Client: My target is an acylphosphatase from Pseudoduganella: MAIRLIIEGTVQGVGFRHALATEATALGLDGWVCNRRDGTVEACLRGPQDQVEALAAWSRHGPPGARVTGLTRTVADDGEIAGNGFHIAATR
The starting nanobody is: EVQLVESGGGTVQPGGSLRLSCEVSGTISSSYDGGWDRQAPGKQRELVATITSRGVIIYADSVKGRFAISRDKDKNTVYLEMNNLKPEDTAVYYCDVFYGRGGRLTSLGSWGQGTQVTVSS

Folding the sequences together gives this model.
Amino acid sequence: MAIRLIIEGTVQGVGFRHALATEATALGLDGWVCNRRDGTVEACLRGPQDQVEALAAWSRHGPPGARVTGLTRTVADDGEIAGNGFHIAATR
Amino acid sequence: EVQLVESGGGTVQPGGSLRLSCEVSGTISSSYDGGWDRQAPGKQRELVATITSRGVIIYADSVKGRFAISRDKDKNTVYLEMNNLKPEDTAVYYCDVFYGRGGRLTSLGSWGQGTQVTVSS
């Protein structure tokens, strides 16, 4: 299962990408996370449905200091995630 | 239109138990996610537990094995059972709910008054 998240709120400058990558790695997910220039955080996640849903649920809260006001989930193409592992990608 | 009512807080001794309730009122589908955050004096808000509409549950490491989140779909209520409470669990506990249409979830603004939990010796 592969999904994209767009995470809105006070989510940049609070360690969101690092925390999300740590959680995703602990759950055994593949994909990436980045900041977007519009102030949001974007992530693509690939893995078992329950593990993908768990990370999306965590993302509604984020690390201490974050305040998430909205979250958009869309189906992602497996081709948007190259290889295995989870990493922080460049700002888009 | 949709409202959250938090209850169940109080003062207990270490090792005690409390059950928090978050009642979701108004017109809402069964497709909502619920959860609890907390904020202790001088600290930032942190996740305690969350439960998805499909029943996937996440706990903060500090509460695993002691707290249990559940949801009663018939009553539109999210519960947090807190057992073996410790002084470090002292905080204001906030319910939150994410609800939406078409794949976009919006927080319903659950950061109101919260419910105080105090664990004192």
């Amino acid at each position: 299962m592969a999904i994209r998240l767009i995470i809105e709120g006070t989510v940049q400058g609070v360690g969101f990408r690092h925390a999300l990558a740590t959680e995703a790695t602990a759950l055994g997910l593949d994909g990436w996370v980045c900041n977007r220039r519009d102030g949001t955080v974007e992530a693509c996640l690939r893995g078992p449905q329950d593990q993908v849903e768990a990370l999306a649920a965590w993302s509604r809260h984020g690390p201490p200091g974050a305040r998430v006001t909205g979250l958009t989930r869309t189906v992602a193409d497996d081709g948007e995630i190259a290889g295995n592992g989870f990493h922080i990608a460049a700002t888009r | 239109e949709v409202q959250l009512v938090e209850s169940g807080g109080g003062t207990v001794q270490p090792g005690g138990s409390l059950r928090l309730s978050c009642e979701v009122s108004g017109t809402i589908s069964s497709s909502y996610d619920g959860g609890w955050d907390r904020q202790a004096p001088g600290k930032q808000r942190e996740l305690v537990a969350t439960i998805t509409s499909r029943g996937v549950i996440i706990y903060a490491d500090s509460v695993k094995g002691r707290f249990a989140i559940s949801r009663d779909k018939d009553k539109n209520t999210v519960y947090l059972e807190m057992n073996n409470l410790k002084p470090e669990d002292t905080a204001v506990y906030y319910c939150d709910v994410f609800y939406g249409r078409g794949g976009r979830l919006t927080s319903l603004g659950s950061w109101g008054q919260g419910t105080q939990v105090t664990v004192s010796s």
How does it sit?

Consultant: The structures and binding effects here are model predictions, not experimental findings. Numbering is sequential along each chain. CDR2 lies along a target helix, with binder R54 forming salt bridges to its D50 and E53. Further along, binder D33 pairs with target R60, while binder D37 and T50 hydrogen-bond to target H61. CDR3 makes backbone hydrogen bonds to a target strand at T69, L71 and R73.

Client: Is complex formation favoured by R54->Q + I58->Y?

Consultant: It is predicted to be disfavoured, and no reliable pose emerges. Glutamine lacks the charge for those salt bridges, and tyrosine may crowd target A54, A57 and W58. The starting design remains the parent sequence.

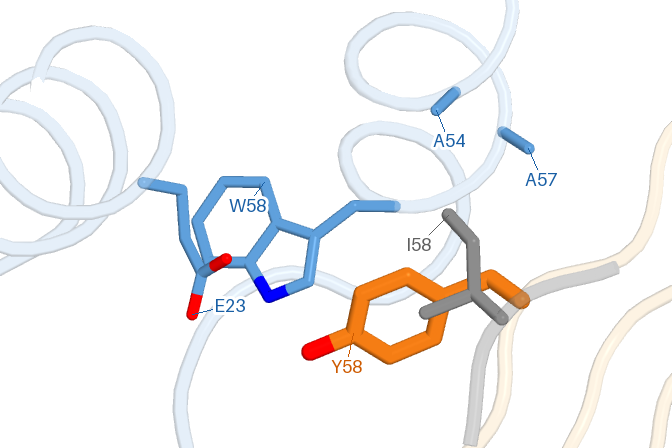
I58->Y near target A54, A57 and W58, with the old side chain gray, the new one orange and target residues blue. Each close-up shows one of several predicted models, with close polar atoms joined by dashes; the text goes by what most predictions agree on, which may be fewer bonds.

Client: Is F98->H + L105->Y harmful or helpful?

Consultant: Neither, by prediction, so the parent sequence stays. Histidine keeps contact with target R60 but loses V68. Tyrosine adds packing against R60 and retains the backbone bond to target L71. Gains and losses may cancel.

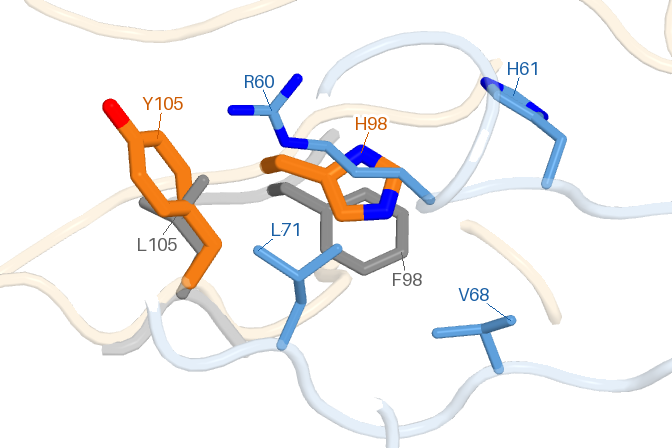
L105->Y and F98->H beside target R60, V68 and L71.

Client: How would affinity compare with T50->Y + T52->N + F98->Q + S107->H?

Consultant: Predicted affinity is far lower, with no dependable pose. The threonines hydrogen-bond to target H61 and E53 in the parent sequence. Larger residues may not fit against the helix, though any of the four mutations could contribute.

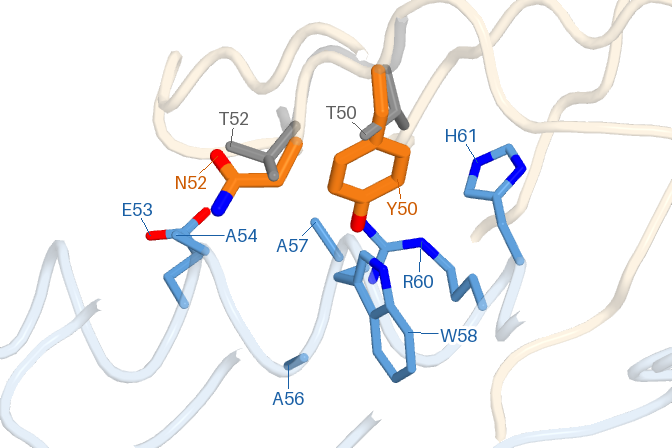
T50->Y and T52->N laid onto the earlier pose, near target E53, A57 and H61.

Client: Does I58->V + G103->E favour the complex?

Consultant: It does in the prediction, and this variant becomes the parent sequence. Glutamate keeps the backbone bond to target R73 and adds packing on T74, which glycine has no side chain to supply. Valine retains target A54 but gives up A57 and W58, so the glutamate offers the more visible, though unproven, explanation.

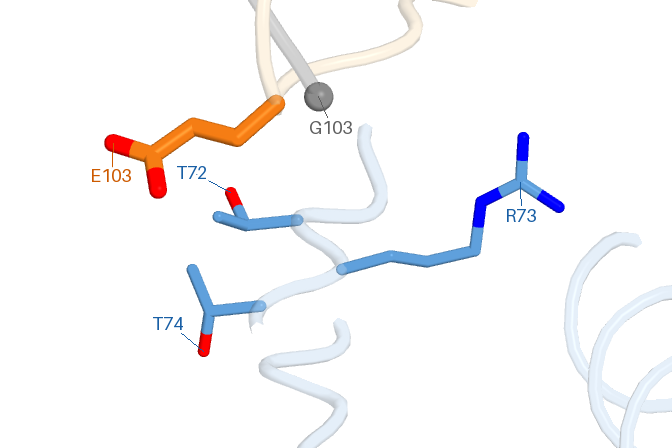
G103->E beside target T72, R73 and T74.

Client: Does G35->N + T50->V help or harm?

Consultant: It is expected to harm. Asparagine gains a hydrogen bond to target H61, but valine lacks the hydroxyl through which T50 bonds to target R60 and H61. Binder T52 also loses target E53. The new bond apparently cannot compensate.

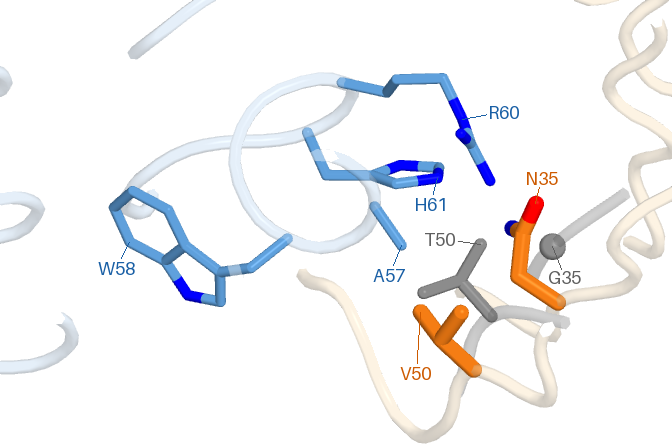
T50->V and G35->N near target A57, R60 and H61.

Client: Imagine the parent sequence with V56->I + S107->P. What happens to affinity?

Consultant: Computed affinity rises, and both mutations carry forward. The longer isoleucine reaches target D50 as well as E53 and A54. Proline, lacking a backbone NH, gives up the hydrogen bond to target T69 but still packs there, and may stiffen the loop.

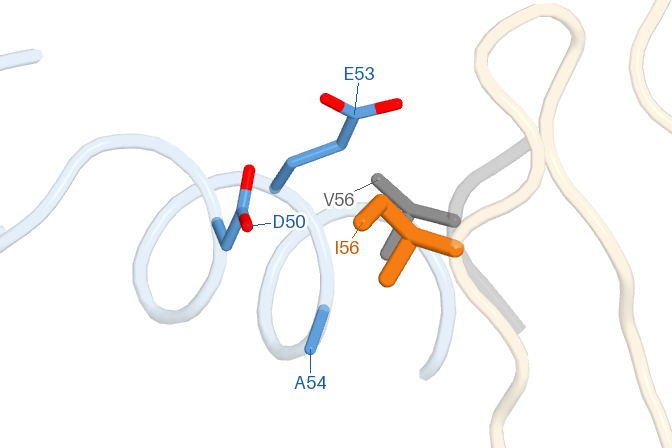
V56->I against target D50, E53 and A54.

Client: Is binding favoured by R54->S + I56->V?

Consultant: The prediction disfavours it. Serine offers one hydrogen bond to target E53 in place of salt bridges to D50 and E53, and valine falls short of D50. Both probably loosen the hold on this acidic patch.

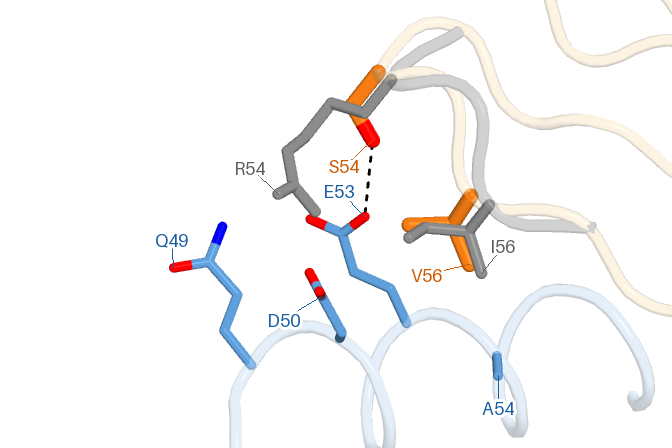
I56->V and R54->S near target Q49, D50, E53 and A54.

Client: Is S31->I + F98->S + Y99->E + L105->I harmful or helpful?

Consultant: Helpful, as modelled, giving a new parent sequence. I105 keeps the backbone bond to target L71 and adds packing on R60, L71 and R73. S98 still touches target R60, and binder D96 gains a salt bridge to it, perhaps because the phenyl ring is gone. Positions 31 and 99 make no lasting contact either way. Credit belongs to the set.

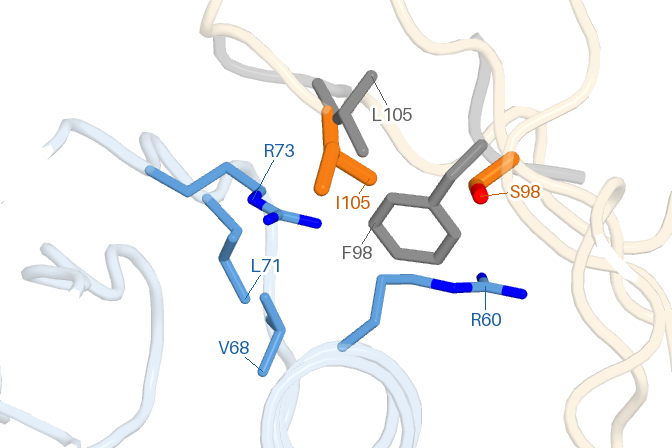
L105->I and F98->S near target R60, L71 and R73.

Client: Where would V97->Y + I105->H leave affinity?

Consultant: Lower, by prediction. Position 97 only grazes target R60 before and after. Histidine keeps the backbone bond and contact with target R73, but no longer packs on R60 or L71, which may account for the decline.

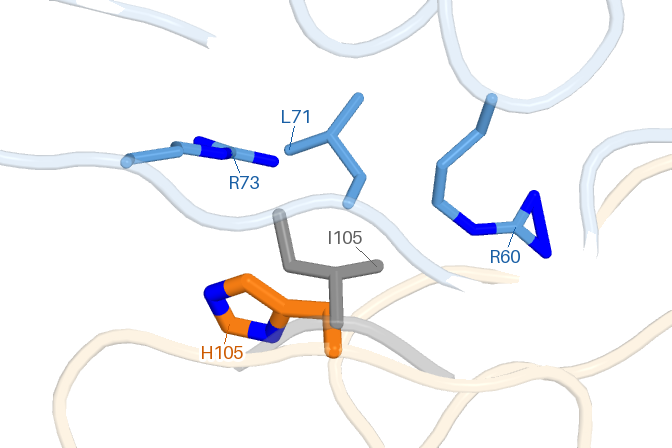
I105->H near target R60, L71 and R73.

Client: Would Y32->I + I56->V favour formation of the complex?

Consultant: It is computed to disfavour it. Y32 packs on target A57 and hydrogen-bonds to R73, whereas isoleucine holds neither. Valine keeps the same three target partners this time, so losing the tyrosine seems the likelier cause.

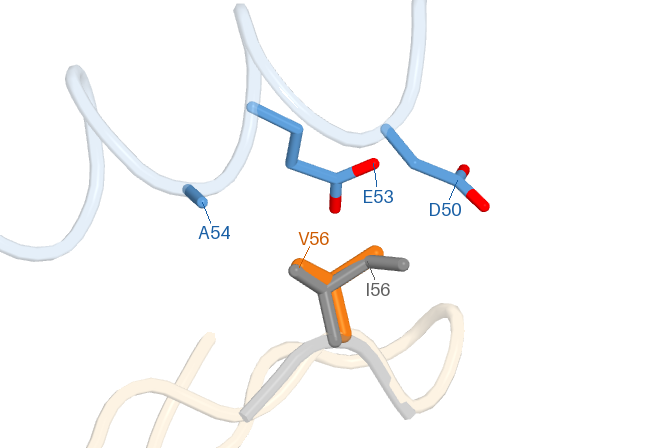
I56->V beside target D50, E53 and A54.

Client: Would D96->W + S98->D be helpful or harmful?

Consultant: Very harmful in the model. The salt bridge to target R60 moves from position 96 to 98, but the pose shifts, and binder D33 and D37 lose their hydrogen bonds to target H61. Tryptophan may be too bulky here.

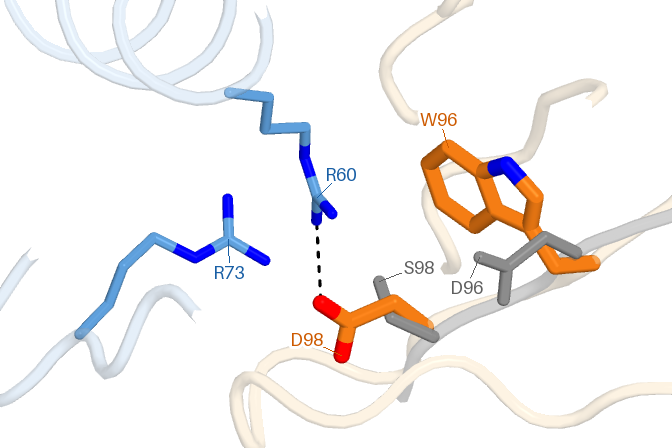
D96->W and S98->D near target R60 and R73, with the old binder laid onto the new pose.

Client: How would a version with Y32->F + T52->P compare in affinity?

Consultant: It is expected to bind far more weakly. Both mutations remove a hydroxyl. Phenylalanine has no stable target contact, and proline loses the hydrogen bond to target E53. Binder R54 and I56 also leave E53, suggesting that T52 helps position CDR2.

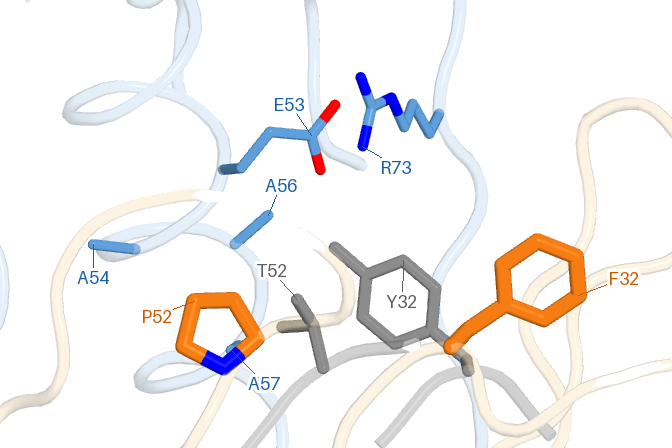
T52->P and Y32->F near target E53, A57 and R73.

Client: Is association favoured or disfavoured by Y32->H + V97->I?

Consultant: Disfavoured, the prediction says. Histidine merely brushes target R60, without tyrosine's contacts to A57 and R73, so a polar ring alone seems insufficient. Position 97 loses its faint contact with target R60, and binder D96 its salt bridge.

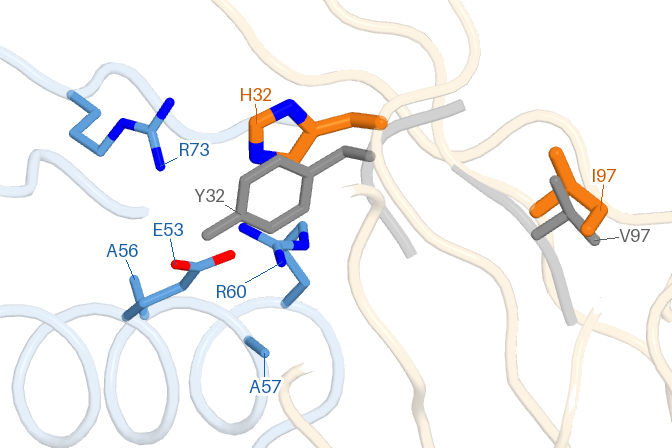
Y32->H and V97->I near target A57, R60 and R73.

Client: Does E103->G + I105->M harm or help?

Consultant: The modelled effect is harmful. Both backbone bonds survive, but glycine gives up target T74, and methionine packs on target R60 without L71 or R73. Side-chain packing along the strand appears to matter too.

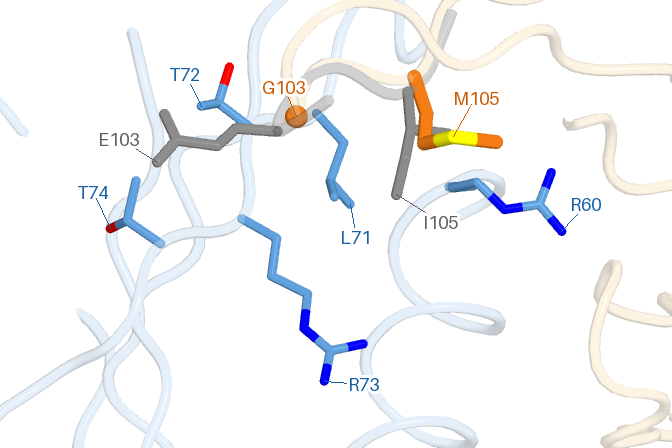
I105->M and E103->G near target R60, L71, R73 and T74.

Client: Suppose the only differences are Y32->I + R54->S. How does affinity compare?

Consultant: Predicted affinity drops sharply. Isoleucine again loses target A57 and R73, and serine trades two salt bridges for a hydrogen bond to target E53. Each mutation also fares worse when paired with I56->V, so their costs may add.

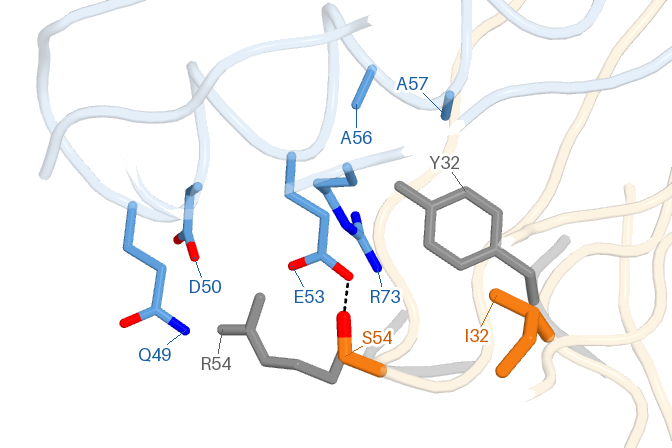
R54->S and Y32->I near target D50, E53, A57 and R73.

Client: Is the complex favoured by S98->Q + I105->W?

Consultant: Predicted formation is about unchanged, so the parent sequence stands. Glutamine still packs on target R60, and tryptophan retains R60, L71 and the backbone bond, though not R73. Position 105 seems to have room for a large ring.

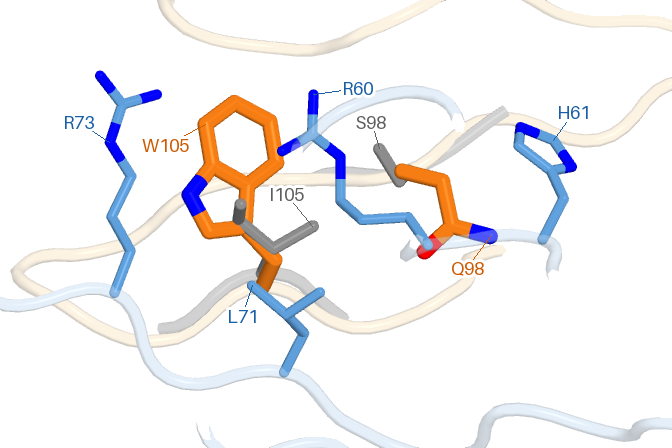
I105->W and S98->Q near target R60, L71 and R73.

Client: Is R104->K + I105->D helpful or harmful?

Consultant: Severely harmful, by computation, and the pose is uncertain. In the parent sequence, R104 pairs with target E8, packs on G70 and hydrogen-bonds to T72. Lysine may not reproduce that network, and aspartate puts a charge where isoleucine packs on target L71.

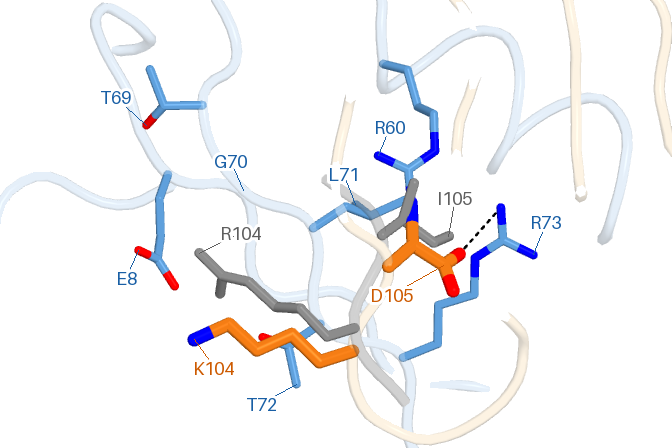
I105->D and R104->K near target E8, G70, L71 and T72.

Client: What affinity would D96->T + G100->I have against the parent sequence?

Consultant: Higher, as predicted, so both are kept. Threonine exchanges a salt bridge to target R60 and contact with H61 for packing and hydrogen bonds on R60, one involving backbone. Close polar contact may serve better than charge here. Position 100 has no persistent target contact before or after, though isoleucine could restrain the loop.

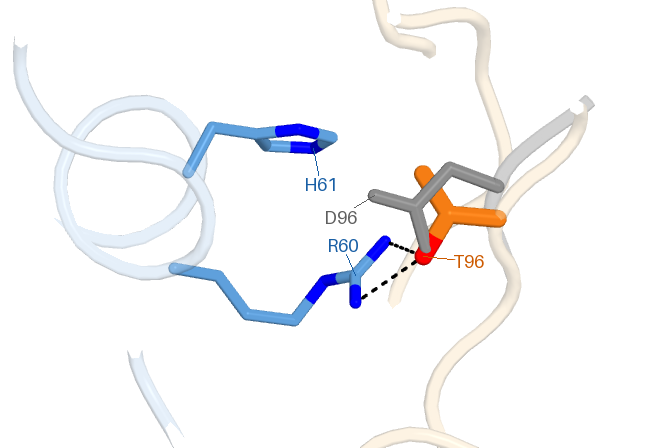
D96->T beside target R60 and H61.

Client: Which design is best overall?

Consultant: That variant, which has a confidently modelled interface and is predicted to be far better than the start: EVQLVESGGGTVQPGGSLRLSCEVSGTISSIYDGGWDRQAPGKQRELVATITSRGIIVYADSVKGRFAISRDKDKNTVYLEMNNLKPEDTAVYYCTVSEIRGERITPLGSWGQGTQVTVSS

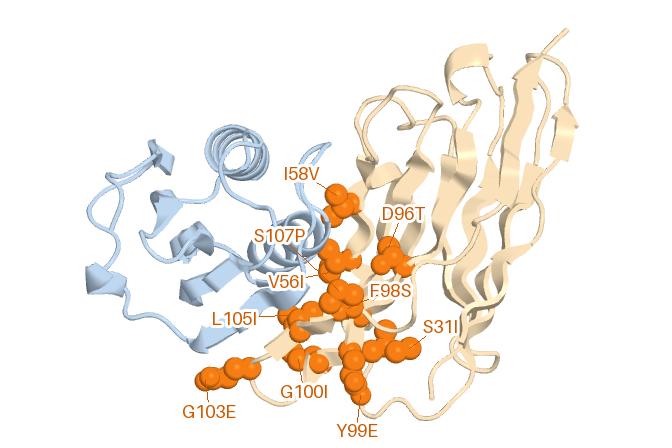
The whole final complex, target pale blue and binder pale orange, with side chains that differ from the start as orange spheres.

Client: What does this target want from a binder?

Consultant: Mutations come in groups, so individual preferences are inferences. At the target's acidic D50 and E53, the predictions favour binder R54 for charge, T52 for hydrogen bonding and I56 for packing, with a compact V58 nearby. Around target R60 and H61, they favour binder D33 and D37, plus small polar residues at 50, 96 and 98. They also favour Y32, which ends up against target A56.

Along the target strand, they favour backbone pairing supported by side chains: binder E103 on T74, R104 reaching E8 and T72, I105 on L71, and P107 on T69. They argue against replacing Y32, removing the charge at 54 or the hydroxyls at 50 and 52, crowding 50, 58 or 96, and putting an acid at 105.